Target, a bacterial MaoC-like domain-containing protein: MEKPYSTEIENIEDLDKYLGKEIGISKWFNMSQDKVNEFAELTEDKQWIHIDQEKAAKYSPYKKTIAHGFHVLSYASQVVFQTLKINNIALAVNYGLEKVRFPNATPAESKFRGRVSLIKIEKVTGGAKYTFKIIFEVDGEIKPVCVAETISLIYSLPS

Starting design, a 65-residue minibinder: SSKNELNLFGDVYIMDPDISNEDLAEVMKIAARQVLKDLGLGDIPIRVTAYKEDGKHRVIIEAVQ

Predicted starting complex, target first:
């Protein structure tokens, strides 16, 4: 089991050498049933596959309740901040997403984490857009539960 | 917000909490220009003002006409 780790760089230009490489692995997060229920209330998505443990055990193809896919995705920003530390920057903009897929369900009461790679750099005036690929994995499973390409727009301090 | 104020960023992180108002306004203007360019609105002139209110950074981006 690989340990969590992060990449620290001094200047944003140093990030270019990580293109095509993994840059970090977040800590494990717990996807408790309580968290799933809170997200269901917050988003008003109370489908039985998420919140009804008895019905899920009997009728769900997963035989357990599962987290909402967007709940897993919602960890993306924290995962990037946890895995990449850049000194000497002024702003980071959560710009958007390119692609998101949910290849498998995240069972309630599982542990999951994000594995981050830098897959694209687009230079702009005064900064750059960075596309990170985040593979969300569940402890003990090979198949990812979410694959997300996030875009950060990052600006250095003015000289 | 005023009629001229633009809300160009949904989720922005000021990574240097000690950044000066002058530097913050400059970098926010650069970022705003990029967002406008990406939206096909690169011609809109803007003014950016940065200040502190109750110990927190505040930034106003306005269309200039």
């Amino acid at each position: 089991m690989e340990k969590p780790y992060s990449t620290e760089i001094e200047n944003i230009e140093d990030l270019d050498k990580y293109l095509g490489k993994e840059i970090g692995i977040s800590k494990w997060f717990n996807m408790s049933q309580d968290k799933v229920n809170e997200f269901a209330e917050l988003t008003e998505d109370k489908q039985w596959i998420h919140i009804d443990q008895e019905k899920a055990a009997k009728y769900s193809p997963y035989k357990k309740t599962i987290a909402h896919g967007f709940h897993v995705l919602s960890y993306a920003s924290q995962v990037v901040f946890q895995t990449l530390k850049i000194n000497n920057i002024a702003l980071a903009v959560n710009y958007g997403l390119e692609k998101v897929r949910f290849p498998n369900a995240t069972p309630a009461e599982s542990k999951f984490r994000g594995r981050v790679s830098l897959i694209k750099i687009e230079k702009v005036t005064g900064g750059a857009k960075y596309t990170f690929k985040i593979i969300f994995e569940v402890d003990g499973e090979i198949k990812p539960v979410c694959v997300a390409e996030t875009i950060s727009l990052i600006y250095s301090l003015p000289s | 917000s005023s009629k001229n104020e633009l809300n160009l960023f949904g989720d922005v992180y000021i990574m240097d909490p000690d950044i000066s108002n002058e530097d913050l306004a400059e970098v926010m203007k650069i970022a705003a220009r990029q967002v406008l360019k990406d939206l096909g609105l690169g011609d809109i002139p803007i003014r950016v003002t940065a200040y502190k209110e109750d110990g927190k950074h505040r930034v106003i981006i306005e269309a200039v006409q």

The site was a set of target strands, Ala90 to Tyr95 and the stretches around Val124 and Tyr155, together with adjoining loops. The binder's first strand and flanking loops ran alongside, with backbone hydrogen bonds from binder Asp11, Tyr13 and Met15 to target Asn94, Ala92 and Ala90, respectively. Its first helix lay across the site, from target Pro158 at one end to Tyr95 and Lys129 at the other. Every residue named here with a number above 65 belongs to the target, and the rest belong to the binder.

All structures and outcomes were computed, and none was measured in a laboratory. Each round was compared with the parent, the best design up to that point.

## Round 1: Position 30

Ile30Leu was predicted to improve binding. Both side chains lay against target Tyr155, but with leucine a backbone hydrogen bond to that residue appeared, and binder Val12 reached target Leu91. Leucine branches farther from the backbone and generally suits a helix better, which may have helped this segment settle. The swap was kept.

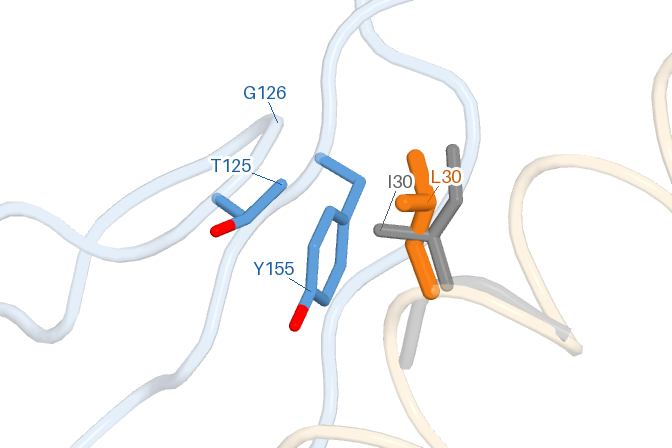
Ile30Leu near target Thr125, Gly126 and Tyr155, with the old side chain gray, the new one orange and target residues blue. Here and below, any dashes link polar atoms that lie close in one sampled model; only those that persist from model to model count as bonds in the text.

## Round 2: Position 16

Asp16Ala left predicted affinity essentially unchanged. This loop residue touched target Leu157 in either form, and binder Leu30 picked up a contact with Thr125. The carboxylate apparently added little beside a nonpolar neighbor. The parent stayed as it was.

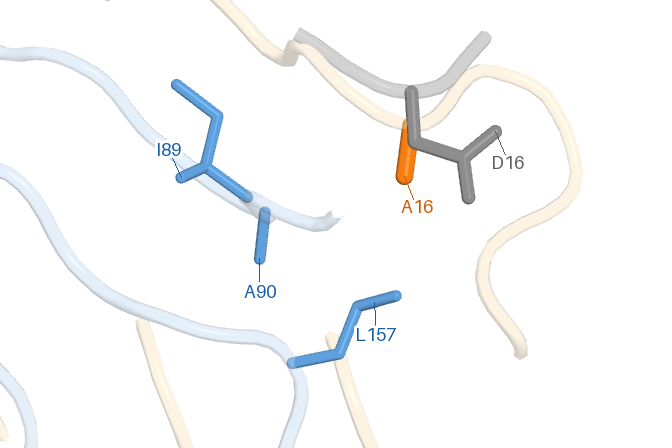
Asp16Ala beside target Ile89, Ala90 and Leu157.

## Round 3: Position 31

Ala31Tyr gave a better predicted binder. From the helix, alanine had reached only target Tyr155, whereas tyrosine also covered Val93 and Leu153. The ring probably filled space over a hydrophobic patch that a methyl group could not span. Binder Leu30 gained Thr125, while Val12 lost Leu91 and Gln34 lost Leu153. Tyr31 was carried forward.

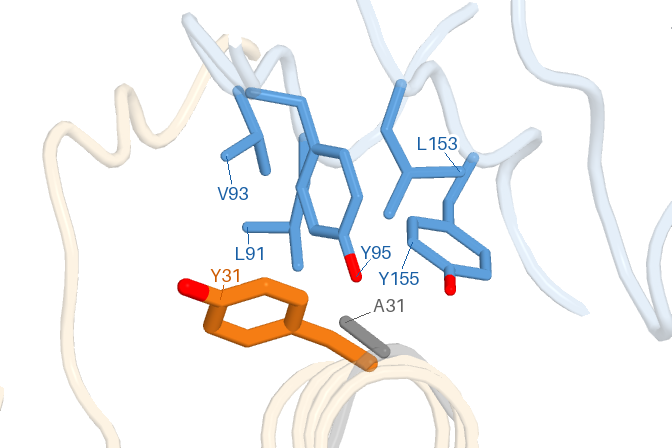
Ala31Tyr among target Leu91, Val93, Tyr95, Leu153 and Tyr155.

## Round 4: Positions 15, 26 and 34

With Met15Val/Glu26Gln/Gln34Lys, predicted affinity decreased. Val15 and Gln26 kept the target partners of the residues they replaced. Lys34, in the helix, added Leu153 but brought a positive charge close to target Lys129, and the salt bridge from binder Asp38 to that lysine disappeared. Repulsion was a plausible cause, although the three swaps could not be separated. None was kept.

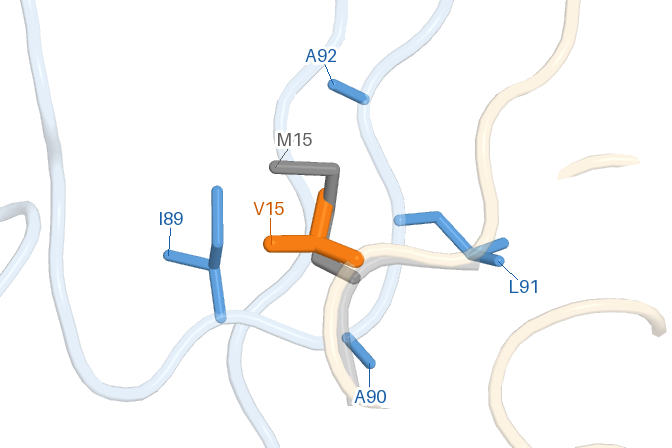
Met15Val, one of the round's swaps, with target Ile89, Ala90, Leu91 and Ala92.

## Round 5: Positions 2, 16 and 63

Ser2Asp/Asp16Ala/Ala63Lys was predicted to improve binding. Neither loop position 2 nor position 63, in the third strand, made lasting contact with the target, and Ala16 only grazed Ile89, Ala90 and Leu157. Asp16Ala alone had been neutral on an earlier parent. The contacts did not explain the gain, and all three swaps passed together into the new parent.

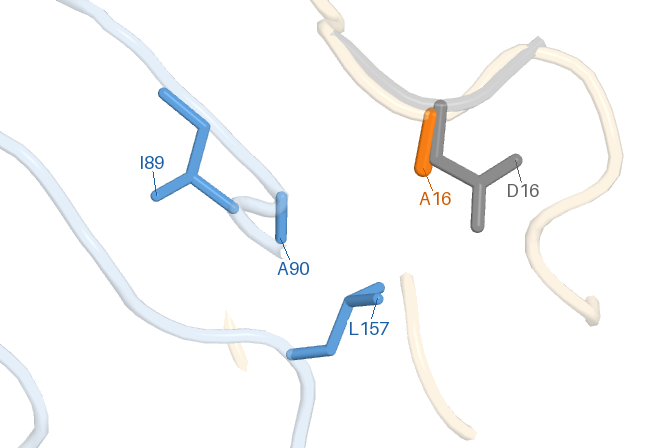
Asp16Ala, one of the round's swaps, near target Ile89, Ala90 and Leu157.

## Round 6: Position 13

Tyr13Leu made a poorer predicted binder. This first-strand residue kept its backbone hydrogen bond to target Ala92, but leucine no longer reached Phe81 as tyrosine had. Losing an aromatic contact may have outweighed the backbone hydrogen bond that reappeared between binder Leu30 and target Tyr155. Tyr13 was retained.

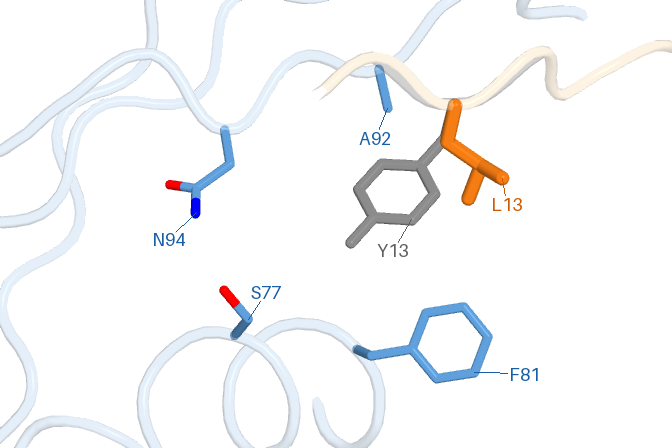
Tyr13Leu with target Ser77, Phe81, Ala92 and Asn94.

## Round 7: Position 43

Predicted affinity decreased with Asp43Gly. Neither residue at this loop position engaged the target, so the contacts offered no explanation. Glycine may have loosened the binder's own loop. The swap was dropped.

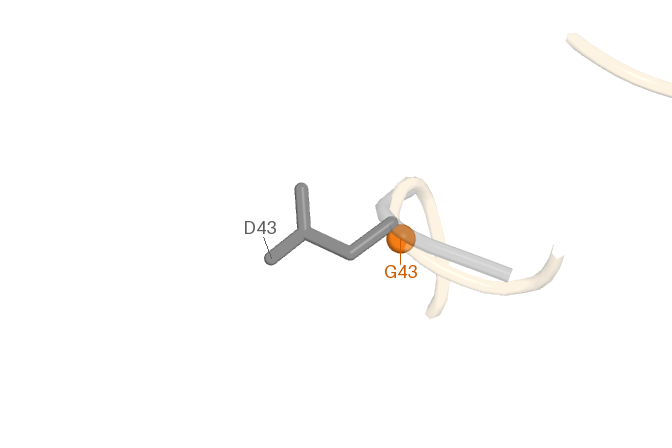
Asp43Gly, with no target residue near enough to be drawn.

## Round 8: Position 35

Val35Ile was predicted to impair binding. Both helix residues merely brushed target Tyr95, and the only other change was a new contact between binder Val12 and target Leu91. The extra carbon found no new partner, and the reason for the decline was unclear. Valine stayed.

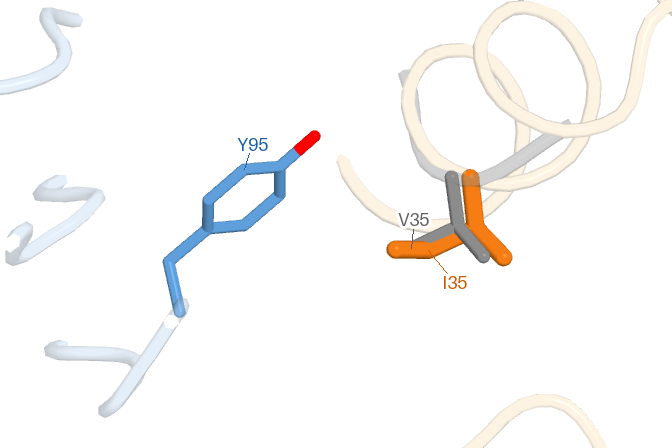
Val35Ile next to target Tyr95.

## Round 9: Positions 11 and 39

Asp11Glu/Leu39Arg increased predicted affinity. In the loop before the first strand, Glu11 preserved the backbone pairing, additional hydrogen bond and packing that aspartate had made with target Asn94. Helix position 39 stayed clear of the target as either residue. Elsewhere, binder Val12 gained Leu91 and Gln34 lost Lys129. These small shifts did not show which swap mattered, and both were kept.

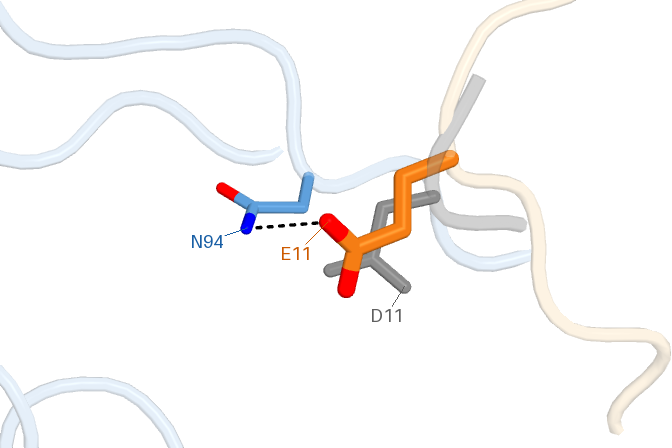
Asp11Glu, one of the round's swaps, beside target Asn94.

## Round 10: Position 30

Leu30Pro yielded a poorer predicted binder. Proline touched the same target residues, Thr125 and Tyr155. It lacks the backbone NH that a helix needs, however, so strain within the binder was a reasonable inference, consistent with helix-friendly leucine also outperforming isoleucine. Leu30 remained.

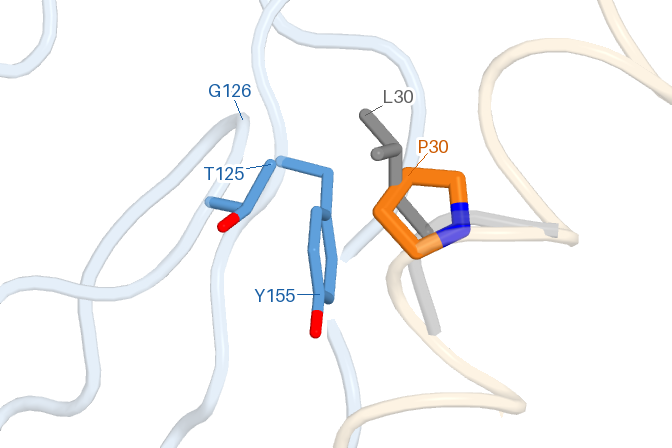
Leu30Pro near target Thr125, Gly126 and Tyr155.

## Round 11: Position 26

Glu26Arg made no appreciable difference to predicted binding. Glutamate had rested against target Pro158, while arginine found no consistent partner. Since both the lost contact and the reversed charge were tolerated, this helix side chain seemed to contribute little. The parent was unchanged.

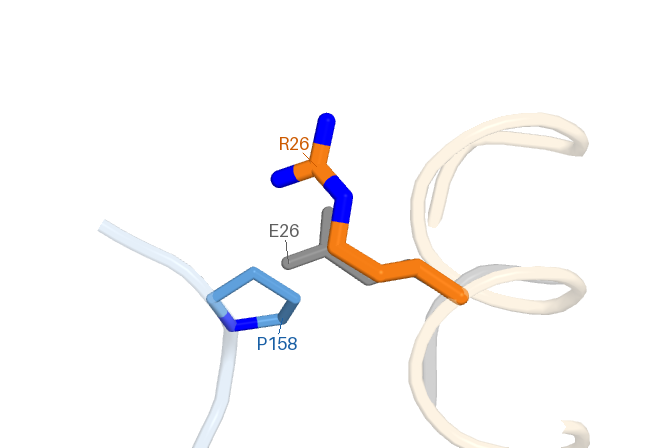
Glu26Arg near target Pro158.

## Round 12: Position 31

Tyr31Phe was predicted to impair binding. In this parent, tyrosine touched target Leu91 as well as Val93, Leu153 and Tyr155. Phenylalanine kept all but Leu91, and binder Tyr13 gained packing with Ala92. No hydrogen bond had been seen for the hydroxyl, so its value may have lain in extending or positioning the ring. Tyrosine was retained.

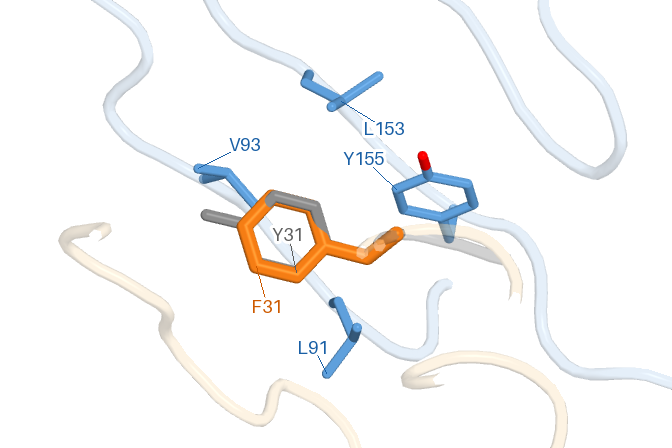
Tyr31Phe among target Leu91, Val93, Leu153 and Tyr155.

## Round 13: Positions 26, 27 and 31

Glu26Pro/Val27Tyr/Tyr31Val sharply decreased predicted affinity. Along the helix, Pro26 lost target Pro158, and Val31 gave up Leu91 and Leu153. Tyr27 traded Pro158 for Tyr155 and Ser156, hydrogen-bonding to the latter's backbone. Binder Leu30, Gln34 and Val35 gained contacts, but Met15 lost Ala92, Ile19 lost Leu157 and Asp23 lost Pro158. The pattern suggested a shifted helix, with no single swap identifiable as the cause. All were discarded.

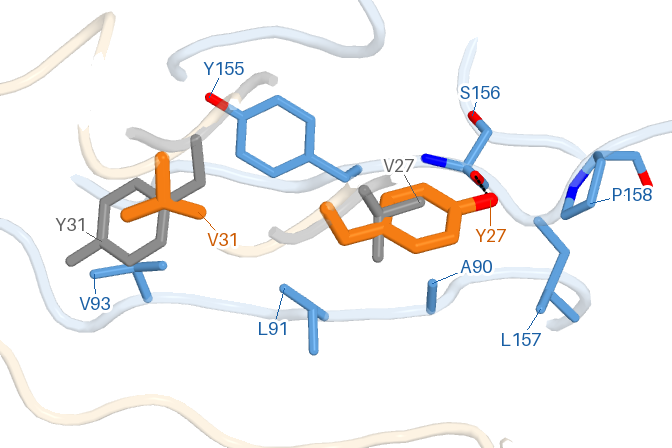
Val27Tyr and Tyr31Val with target Ala90, Leu91, Val93 and Tyr155 to Pro158.

## Round 14: Position 16

Ala16Leu gave a much poorer predicted binder. Where alanine had skimmed target Ile89, Ala90 and Leu157, leucine sat firmly against the last two, and binder Tyr13 gained packing with Ala92. More contact was thus no guarantee of benefit. As both aspartate and alanine had been tolerated, the bulkier leucine may have crowded this loop. Ala16 stayed.

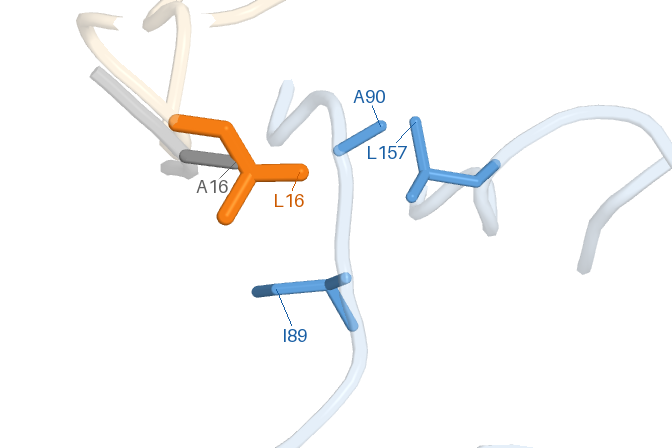
Ala16Leu beside target Ile89, Ala90 and Leu157.

## Round 15: Positions 15 and 31

Met15Phe/Tyr31Glu was predicted to impair binding severely. Phe15 kept its backbone hydrogen bond to target Ala90 but lost packing with Ala90 and Leu91. Glu31 hydrogen-bonded to Tyr155, yet lost Leu91 and Leu153 and put a charge on a hydrophobic surface. Binder Ile14 gained Leu91, while Val12 lost Val93 and Ile19 lost Leu157. Either swap could have contributed, and neither was kept.

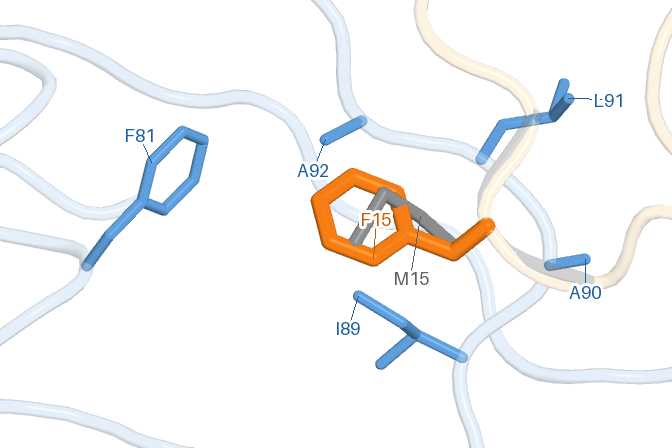
Met15Phe, one of the round's swaps, with target Phe81 and Ile89 to Ala92.

## Round 16: Positions 24 and 31

Predicted affinity fell steeply with Leu24Trp/Tyr31Arg. In the parent's helix, Leu24 had lightly touched target Leu91, and Tyr31 had covered the hydrophobic patch. The variant could not be placed reliably on the target, so its contacts were unknown. Tryptophan's bulk, arginine's charge or both may have been responsible. The parent stood.

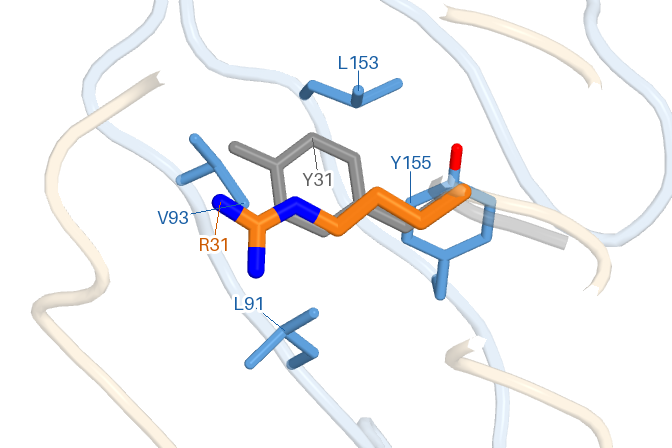
Tyr31Arg, one of the round's swaps, with target Leu91, Val93, Leu153 and Tyr155.

## Round 17: Position 19

Ile19Gly produced a far poorer predicted binder. Isoleucine, in the loop leading to the helix, had leaned against target Leu157, and glycine made no lasting contact. Removing the side chain probably cost hydrophobic burial and may also have made the loop more mobile. Ile19 was retained.

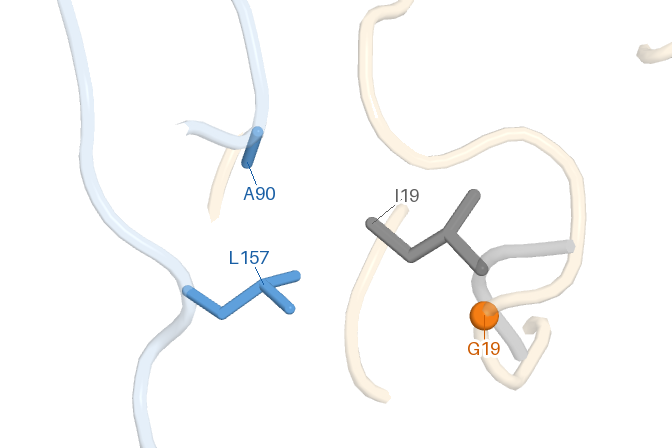
Ile19Gly near target Ala90 and Leu157.

## Round 18: Position 11

Glu11Ile was predicted to impair binding greatly. Isoleucine kept the backbone pairing and packing with target Asn94 but lost the additional hydrogen bond. Aspartate and glutamate had both supplied that bond, which suggested that the asparagine's amide needed a polar partner here. Glu11 remained.

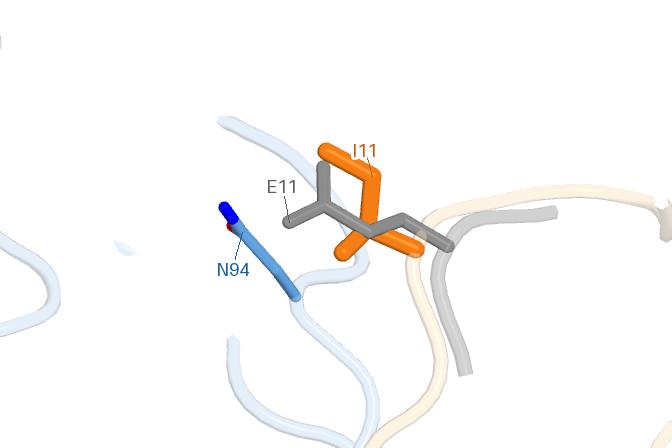
Glu11Ile beside target Asn94.

## Round 19: Position 38

Asp38Tyr decreased predicted affinity. Late in the helix, aspartate had hydrogen-bonded to target Tyr95 and formed a salt bridge with Lys129. Tyrosine did neither and made only glancing contact with Tyr95, so the lost polar pairing was the likely cause. The swap was dropped.

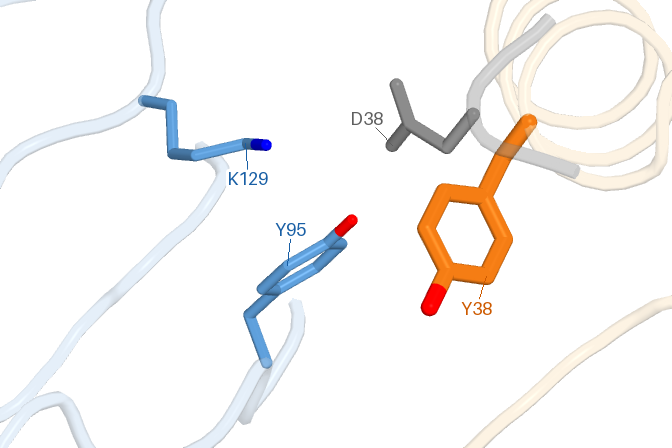
Asp38Tyr with target Tyr95 and Lys129.

## The resulting design

The best design was the parent established in round 9: SDKNELNLFGEVYIMAPDISNEDLAEVMKLYARQVLKDRGLGDIPIRVTAYKEDGKHRVIIEKVQ

It carried Ser2Asp/Asp11Glu/Asp16Ala/Ile30Leu/Ala31Tyr/Leu39Arg/Ala63Lys. It was a far better predicted binder than the start, and its interface was modelled with confidence.

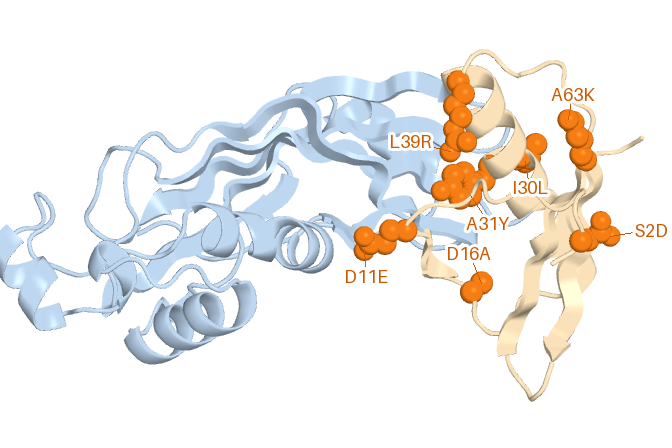
The final complex, with the target pale blue, the binder pale orange and side chains that differ from the start as orange spheres.

## What the target wanted

The predictions favored a binder that paired its backbone with the target's strand through positions 11, 13 and 15 and covered the neighboring hydrophobic surface. Tyrosine at 31, spanning target Leu91, Val93, Leu153 and Tyr155, did better than alanine or phenylalanine. Leucine was preferred at 30, isoleucine at 19 against Leu157, and tyrosine at 13, although its Phe81 contact was absent from the final model. Binder Val12, Met15, Val27 and Met28 completed the nonpolar cover, but none was tested alone.

At the polar margins, the predictions favored an acidic side chain at 11 for target Asn94 and aspartate at 38 for Tyr95 and Lys129. Position 26 tolerated a charge reversal.

They disfavored leucine at 16, proline at 30, isoleucine at 11 or 35, and glycine at 19 or even at 43, away from the interface. Valine or a charged residue at 31, and lysine at 34 near target Lys129, also appeared unfavorable, though only in combination with other swaps.